Designing a nanobody against YdgT

The starting design was a 122-residue nanobody, seated against the helices of YdgT, a transcription modulator from Erwiniaceae. The structures and binding effects described here were all predictions, not experimental findings.

The target sequence: MTAQDYLFKFRKVNSLESLEKLFDHLNYSLTDDADLIQMYRAADHRRAELVSGGRLFDLGCVPKTVWRYVV

The starting nanobody: EVQLQASGGGLVQAGGSLRLSCAASGSSFIIAKAAWYRQSPGKERELVAKSTGYSSEYADSVKGRFTISNDAAKNTVDLQMNSLKPEDTAVYYCNALARTRDDDGWDYEFVWGQGTQVTVSS

The predicted pose of the binder on its target:
Amino acid sequence: MTAQDYLFKFRKVNSLESLEKLFDHLNYSLTDDADLIQMYRAADHRRAELVSGGRLFDLGCVPKTVWRYVV
Amino acid sequence: EVQLQASGGGLVQAGGSLRLSCAASGSSFIIAKAAWYRQSPGKERELVAKSTGYSSEYADSVKGRFTISNDAAKNTVDLQMNSLKPEDTAVYYCNALARTRDDDGWDYEFVWGQGTQVTVSS
Repeated sequence: MTAQDYLFKFRKVNSLESLEKLFDHLNYSLTDDADLIQMYRAADHRRAELVSGGRLFDLGCVPKTVWRYVV
Repeated sequence: EVQLQASGGGLVQAGGSLRLSCAASGSSFIIAKAAWYRQSPGKERELVAKSTGYSSEYADSVKGRFTISNDAAKNTVDLQMNSLKPEDTAVYYCNALARTRDDDGWDYEFVWGQGTQVTVSS
């Protein structure tokens, strides 16, 4: 699956708490290295959206200043 | 660039203990999927222990004797090896998913550490 595919999954939830539960499930269940990397990219992208008040960004378009708030 | 550093190997007598550590260098962190492998001369590298962050899996030959853990204070993934046997003699390697900051957020890579020799004498 691509980062966009995982981002669609993550966009179905609207809080950091719900996101981390879904992320933990995928992190436990996925075994393919390429899928894990794509999932991690999408999860961090969604974290950036949620810390920006839920503003949506295209992949690769999150402002540099927002990345400071993603831990 | 991301590099892993494995340390803690050495010579120990059978029944003894060692603690191996794996750390990411530079501005990177070990994120998840940390694993320890080992390789004896003439044999293929084999999985010893694997961590997903909240669960751990072990090779049958080391269950009950080895424990993989995260040390948040040192930013390492450790392998505690107890009740060591001569057949545990090998070069031990770590592998993990590392995350580093870049201009477009975070970059991700599975990386290998250099090996650390463990020798268990009878």

Numbering ran sequentially along each chain, not by an antibody scheme. Of the three binding loops, CDR3 made most of the contacts. Its L97, Y108 and F110 covered the target helix running from D33 through Y40, its R99 paired with target D44, and its R101 and W106 met target W67. CDR1 and CDR2 reached target N27 and Y28. Each trial edited the best design so far, called the template.

1. We began with L97F+R99H. Binder L97 had rested on target Y40, and R99 had formed a salt bridge with target D44. The prediction was that this variant may well bind far less tightly than the template. No reliable pose emerged. Histidine, shorter and mostly neutral, probably could not sustain the salt bridge, though either edit could have been responsible.

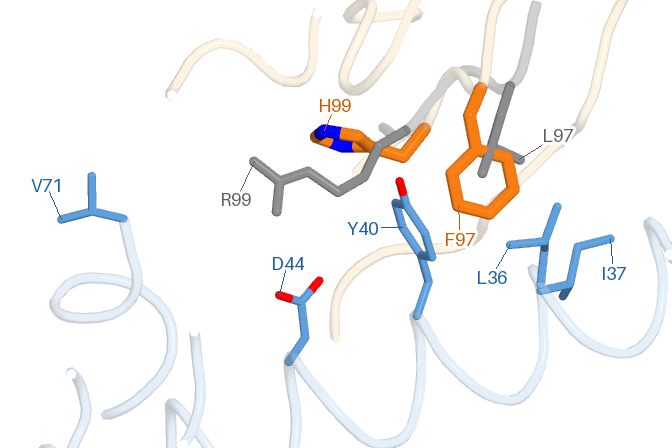
L97F+R99H near target Y40 and D44, with old side chains in gray, new ones in orange and target residues in blue. Only one of the repeated predictions is pictured each time, with dashes for its possible hydrogen bonds; the description keeps to bonds found in a majority of the models.

2. Next came K33Q+W106Y. K33 had hydrogen-bonded to the target backbone at N27 and L30, while W106 had leaned on target D44 and W67. Benchmarked against the template, the variant ranked higher for predicted binding and replaced it. Q33 hydrogen-bonded to target N27 and Y40, Y106 only grazed target R41 and W67, and CDR2 gained contacts with target N27 and Y28. Glutamine can both donate and accept hydrogen bonds, which may have helped, but neither edit was tested alone.

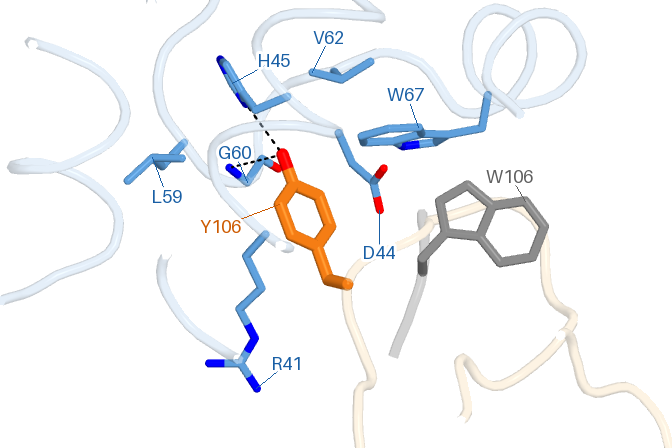
W106Y beside target R41, D44 and W67.

3. In S55I+D102I, the serine had touched and hydrogen-bonded to target Y28, while the aspartate had no lasting partner. The modelled bond with the target was stronger than in the template, and both edits were kept. I55 lay against Y28, and I102 remained free. A hydrophobic side chain plausibly suited that aromatic ring, although its share of the gain was unknown.

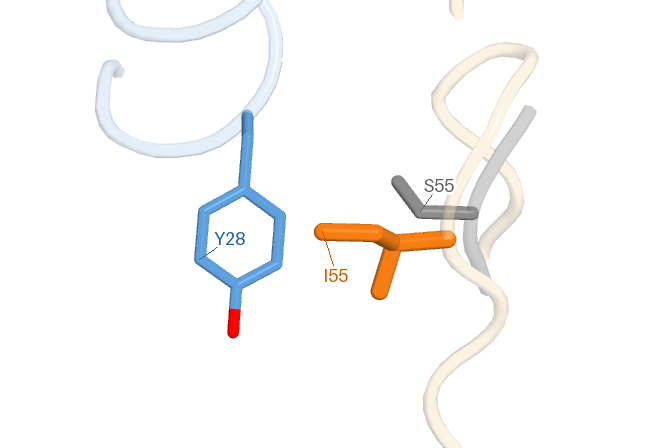
S55I beside target Y28, with the old binder laid onto the new pose.

4. Y106Q replaced a tyrosine that by now hydrogen-bonded to the backbone of target V70. Predicted engagement of the target waned sharply, so the tyrosine stayed. Q106 settled on target D44, and binder R99 lost both its salt bridge to D44 and its hydrogen bond to the backbone of target V71. The tyrosine may therefore have helped position the surrounding loop as well as making its own contact.

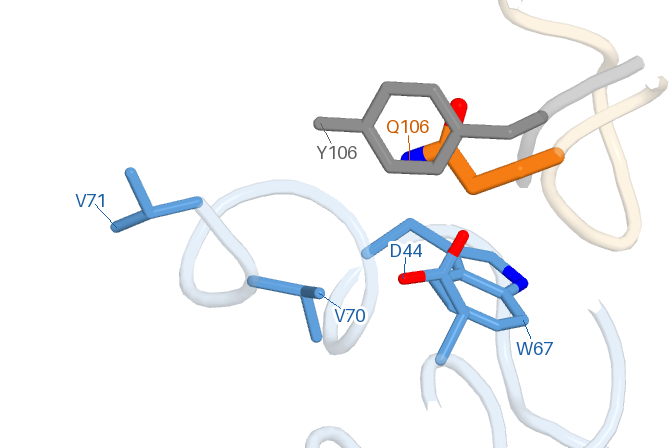
Y106Q among target D44, W67, V70 and V71.

5. A32V enlarged a CDR1 alanine that sat against target Y40. For the binder carrying it, the computed association was favored over the template, and the edit was carried forward. V32 still met Y40, and binder Y108 gained a hydrogen bond to that residue's backbone. The two extra methyl groups probably filled the space beside the ring more snugly.

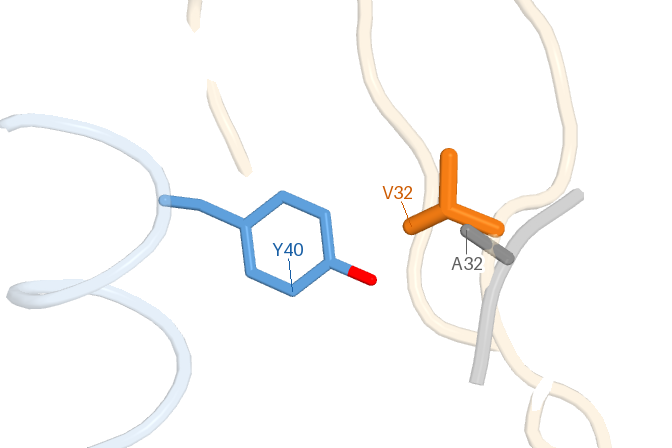
A32V beside target Y40.

6. T52V+D107E changed two residues that had merely brushed the target, at N27 and R41 respectively. Predicted binding after these edits improved, tentatively, and the variant became the template. V52 nestled against target N27 and Y28, while E107 held no lasting contact. Trading threonine's hydroxyl for a methyl may have improved the packing, though the two effects were not separated.

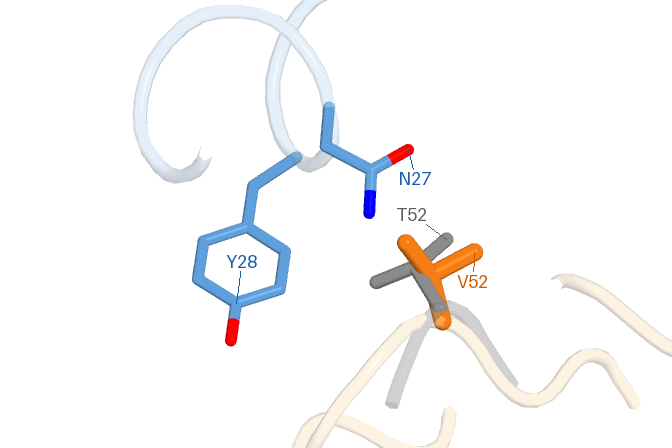
T52V beside target N27 and Y28.

7. L97W+E109F put aromatic rings where leucine had rested on target Y40 and glutamate had skimmed target I37. As modelled, this variant may well have bound less tightly than the template, and it was dropped. W97 spread across target D33, I37 and Y40, and F109 found no partner. Meanwhile binder D104 and Y106 lost contacts with target W67, and binder Y108 lost its packing against target R41. Added bulk may have displaced the rest of CDR3.

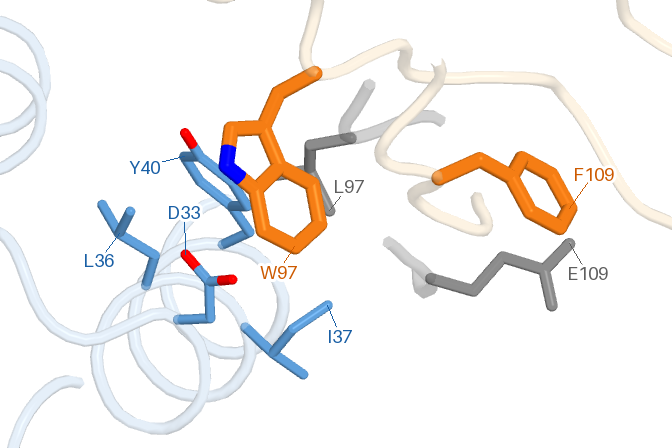
L97W+E109F near target D33, L36, I37 and Y40.

8. I30S+E57T+A98F+E107I altered four residues with no persistent target contact. Set against the template, the variant ranked higher for predicted binding, and all four edits were adopted. The new residues made no persistent contact either, so the interface did not explain the gain.

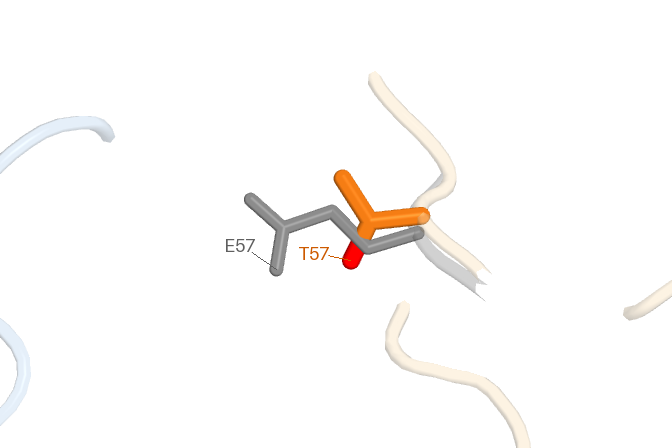
E57T, with no target residue close enough to be drawn.

9. Then came G105V+Y108Q. G105 had grazed target W67, whereas Y108 had lain across target I37, Y40 and R41 and hydrogen-bonded to D44. The predicted bond with the target was far weaker, and the template stood. The complex could not be placed with confidence. Losing the ring was a plausible cause, but valine could also have restricted a turn that needed glycine's flexibility.

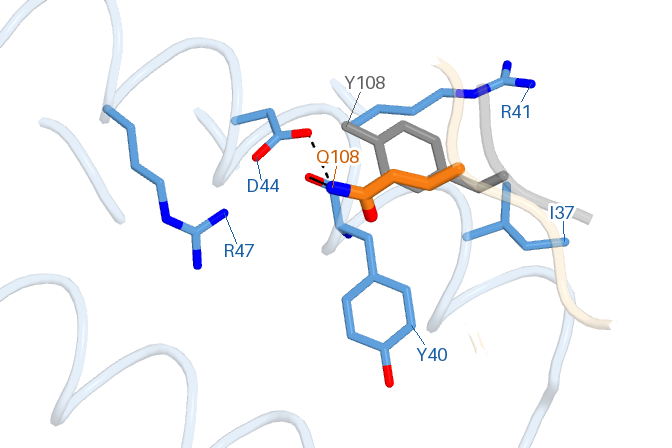
Y108Q near target I37, Y40, R41 and D44.

10. G53P+I55Y+D103R+Y108F spanned two loops. G53 had brushed target Y28, I55 had rested on it, D103 had skimmed target K64 and W67, and Y108 had hydrogen-bonded to target D44. Computed engagement fell steeply, and none of the edits was kept. F108 retained the ring contacts but, lacking a hydroxyl, lost the bond to D44. R103 brought positive charge close to target K64, P53 made only faint contacts, and Y55 gained hydrogen bonds to the target backbone. The missing hydroxyl and the charge repulsion were both reasonable suspects.

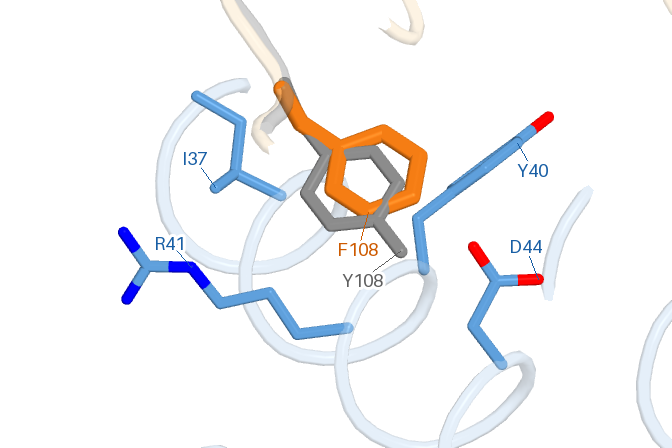
Y108F against target I37, Y40, R41 and D44.

11. Y108K changed only the tyrosine that spanned target I37, Y40, R41 and D44. For this binder, the predicted association was strongly disfavored relative to the template, which was retained. There was no trustworthy pose to inspect. Lysine could in principle pair with D44, but a flexible charged chain apparently could not replace a broad ring with a hydroxyl at its tip.

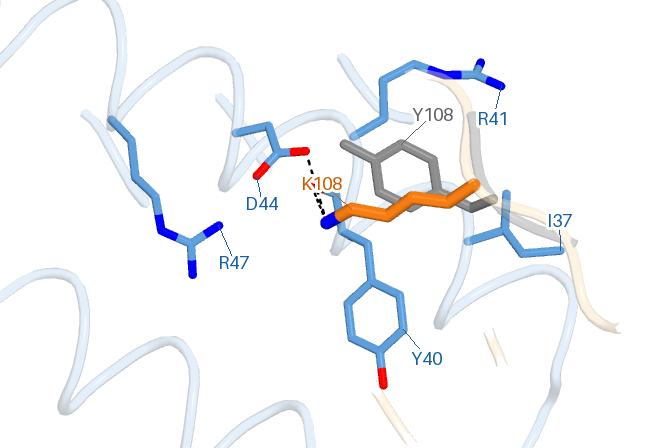
Y108K near target I37, Y40, R41 and D44.

12. D104Y replaced an aspartate that touched target K64 and hydrogen-bonded through its own backbone to target W67. Predicted binding afterward was, tentatively, about unchanged, and the template kept D104. Y104 preserved both contacts and added target P63, while binder Y106 slipped off W67. A backbone hydrogen bond needs no particular side chain, which may explain the tolerance.

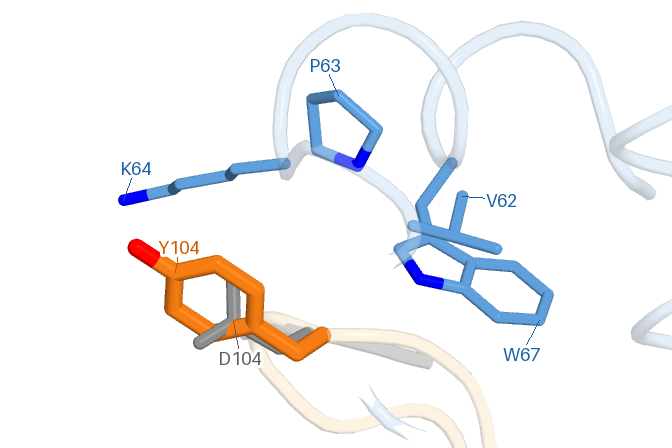
D104Y beside target P63, K64 and W67.

13. Next was G53N+R99L+Y106R+F110A. G53 had grazed target Y28, R99 had paired with target D44, Y106 had met target W67 and V70, and F110 had covered target D33, L36 and I37. By prediction, the variant may well have bound far less tightly than the template, and it was discarded. L99 had no steady partner, A110 reached only D33, and N53 made only glancing contacts. R106 kept the hydrogen bond to V70, but binder R101 let go of W67. Several losses probably added up.

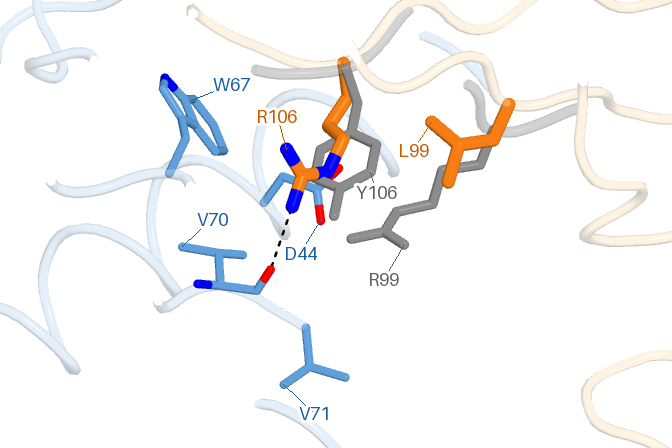
Y106R+R99L among target D44, W67, V70 and V71.

14. Y106H+F110M revisited the tyrosine on target W67 and V70 and the phenylalanine on target D33, L36 and I37. Compared with the template, it ranked far lower for predicted binding and was set aside. H106 hydrogen-bonded to target D44 instead of V70, and M110 touched only D33. Histidine may have lacked tyrosine's reach, and methionine the breadth of a ring, but the blame could not be divided.

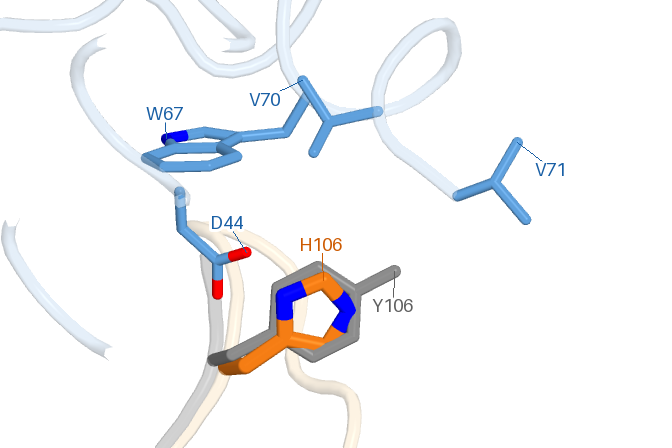
Y106H among target D44, W67, V70 and V71.

15. Y54W+F110Y exchanged aromatics where Y54 had lightly touched target Y28 and F110 had covered target D33, L36 and I37. The modelled bond was much weaker than in the template, so neither edit was retained. W54 had no stable contact. Y110 hydrogen-bonded to D33 but left L36, and binder Q33 traded its contacts with target N27 and L36 for a hydrogen bond to target Y40. The added hydroxyl may have pulled the ring off its hydrophobic seat, though the tryptophan could also have contributed.

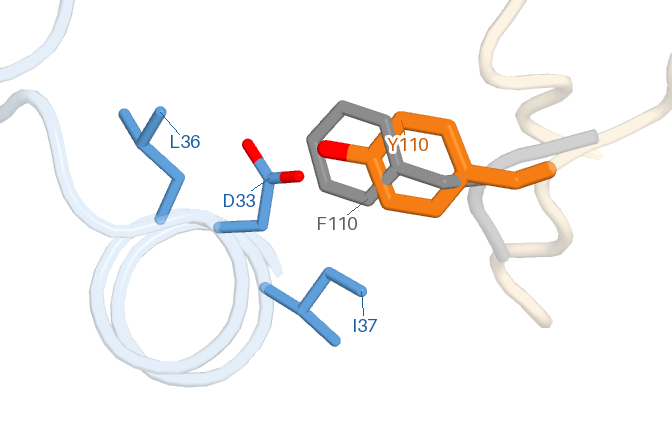
F110Y against target D33, L36 and I37.

16. V52I+R99Y+R101K+Y106Q edited the valine on target N27 and Y28, the arginines on target D44 and W67, and the tyrosine on target W67 and V70. Predicted engagement waned greatly, leaving the template in place. Without a dependable pose, contacts could not explain the result. Y106Q had already been costly alone, and removing the salt bridge probably did not help.

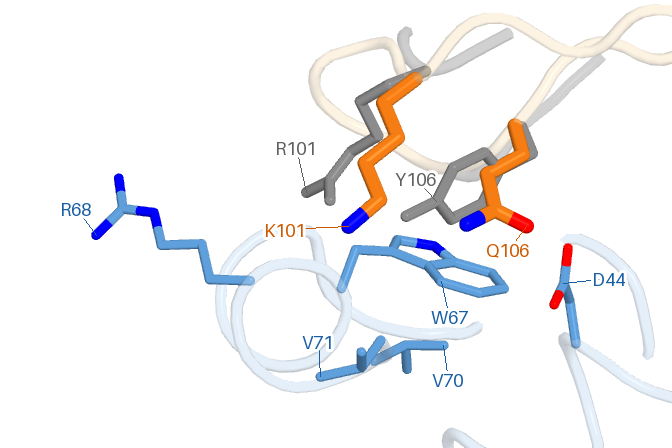
Y106Q+R101K near target D44, W67 and V70.

The best design overall came from trial 8, and its predicted binding was far better than that of the start. It carried I30S+A32V+K33Q+T52V+S55I+E57T+A98F+D102I+W106Y+D107I.

The final nanobody: EVQLQASGGGLVQAGGSLRLSCAASGSSFSIVQAAWYRQSPGKERELVAKSVGYISTYADSVKGRFTISNDAAKNTVDLQMNSLKPEDTAVYYCNALFRTRIDDGYIYEFVWGQGTQVTVSS

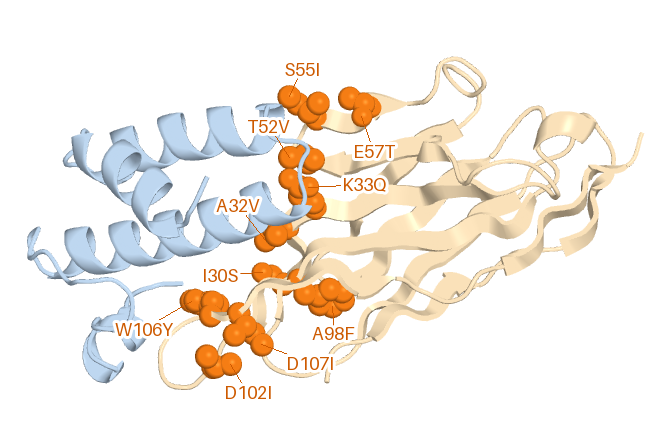
The whole final complex, with the target in pale blue, the binder in pale orange and side chains that differ from the start as orange spheres.

So what did this target want? The predictions favored three aromatic residues in the binder's CDR3: tyrosine at 108, lying across target I37, Y40 and R41 and bonding to D44; phenylalanine at 110, covering target L36 and I37; and tyrosine at 106, reaching target W67 and V70. Single edits supported the choices at 106 and 108, whereas the case for 110 rested on combined edits. The same caution applied to keeping leucine at 97 on target Y40, and arginines at 99 and 101 on target D44 and W67.

Around that core, the predictions favored modest hydrophobic side chains, with valine at 32 against target Y40, and valine at 52 and isoleucine at 55 against target Y28, alongside glutamine at 33 bonding to target N27. They disfavored variants that replaced the core rings, even with close relatives, removed the salt bridge to target D44, enlarged binder position 97 or put positive charge beside target K64.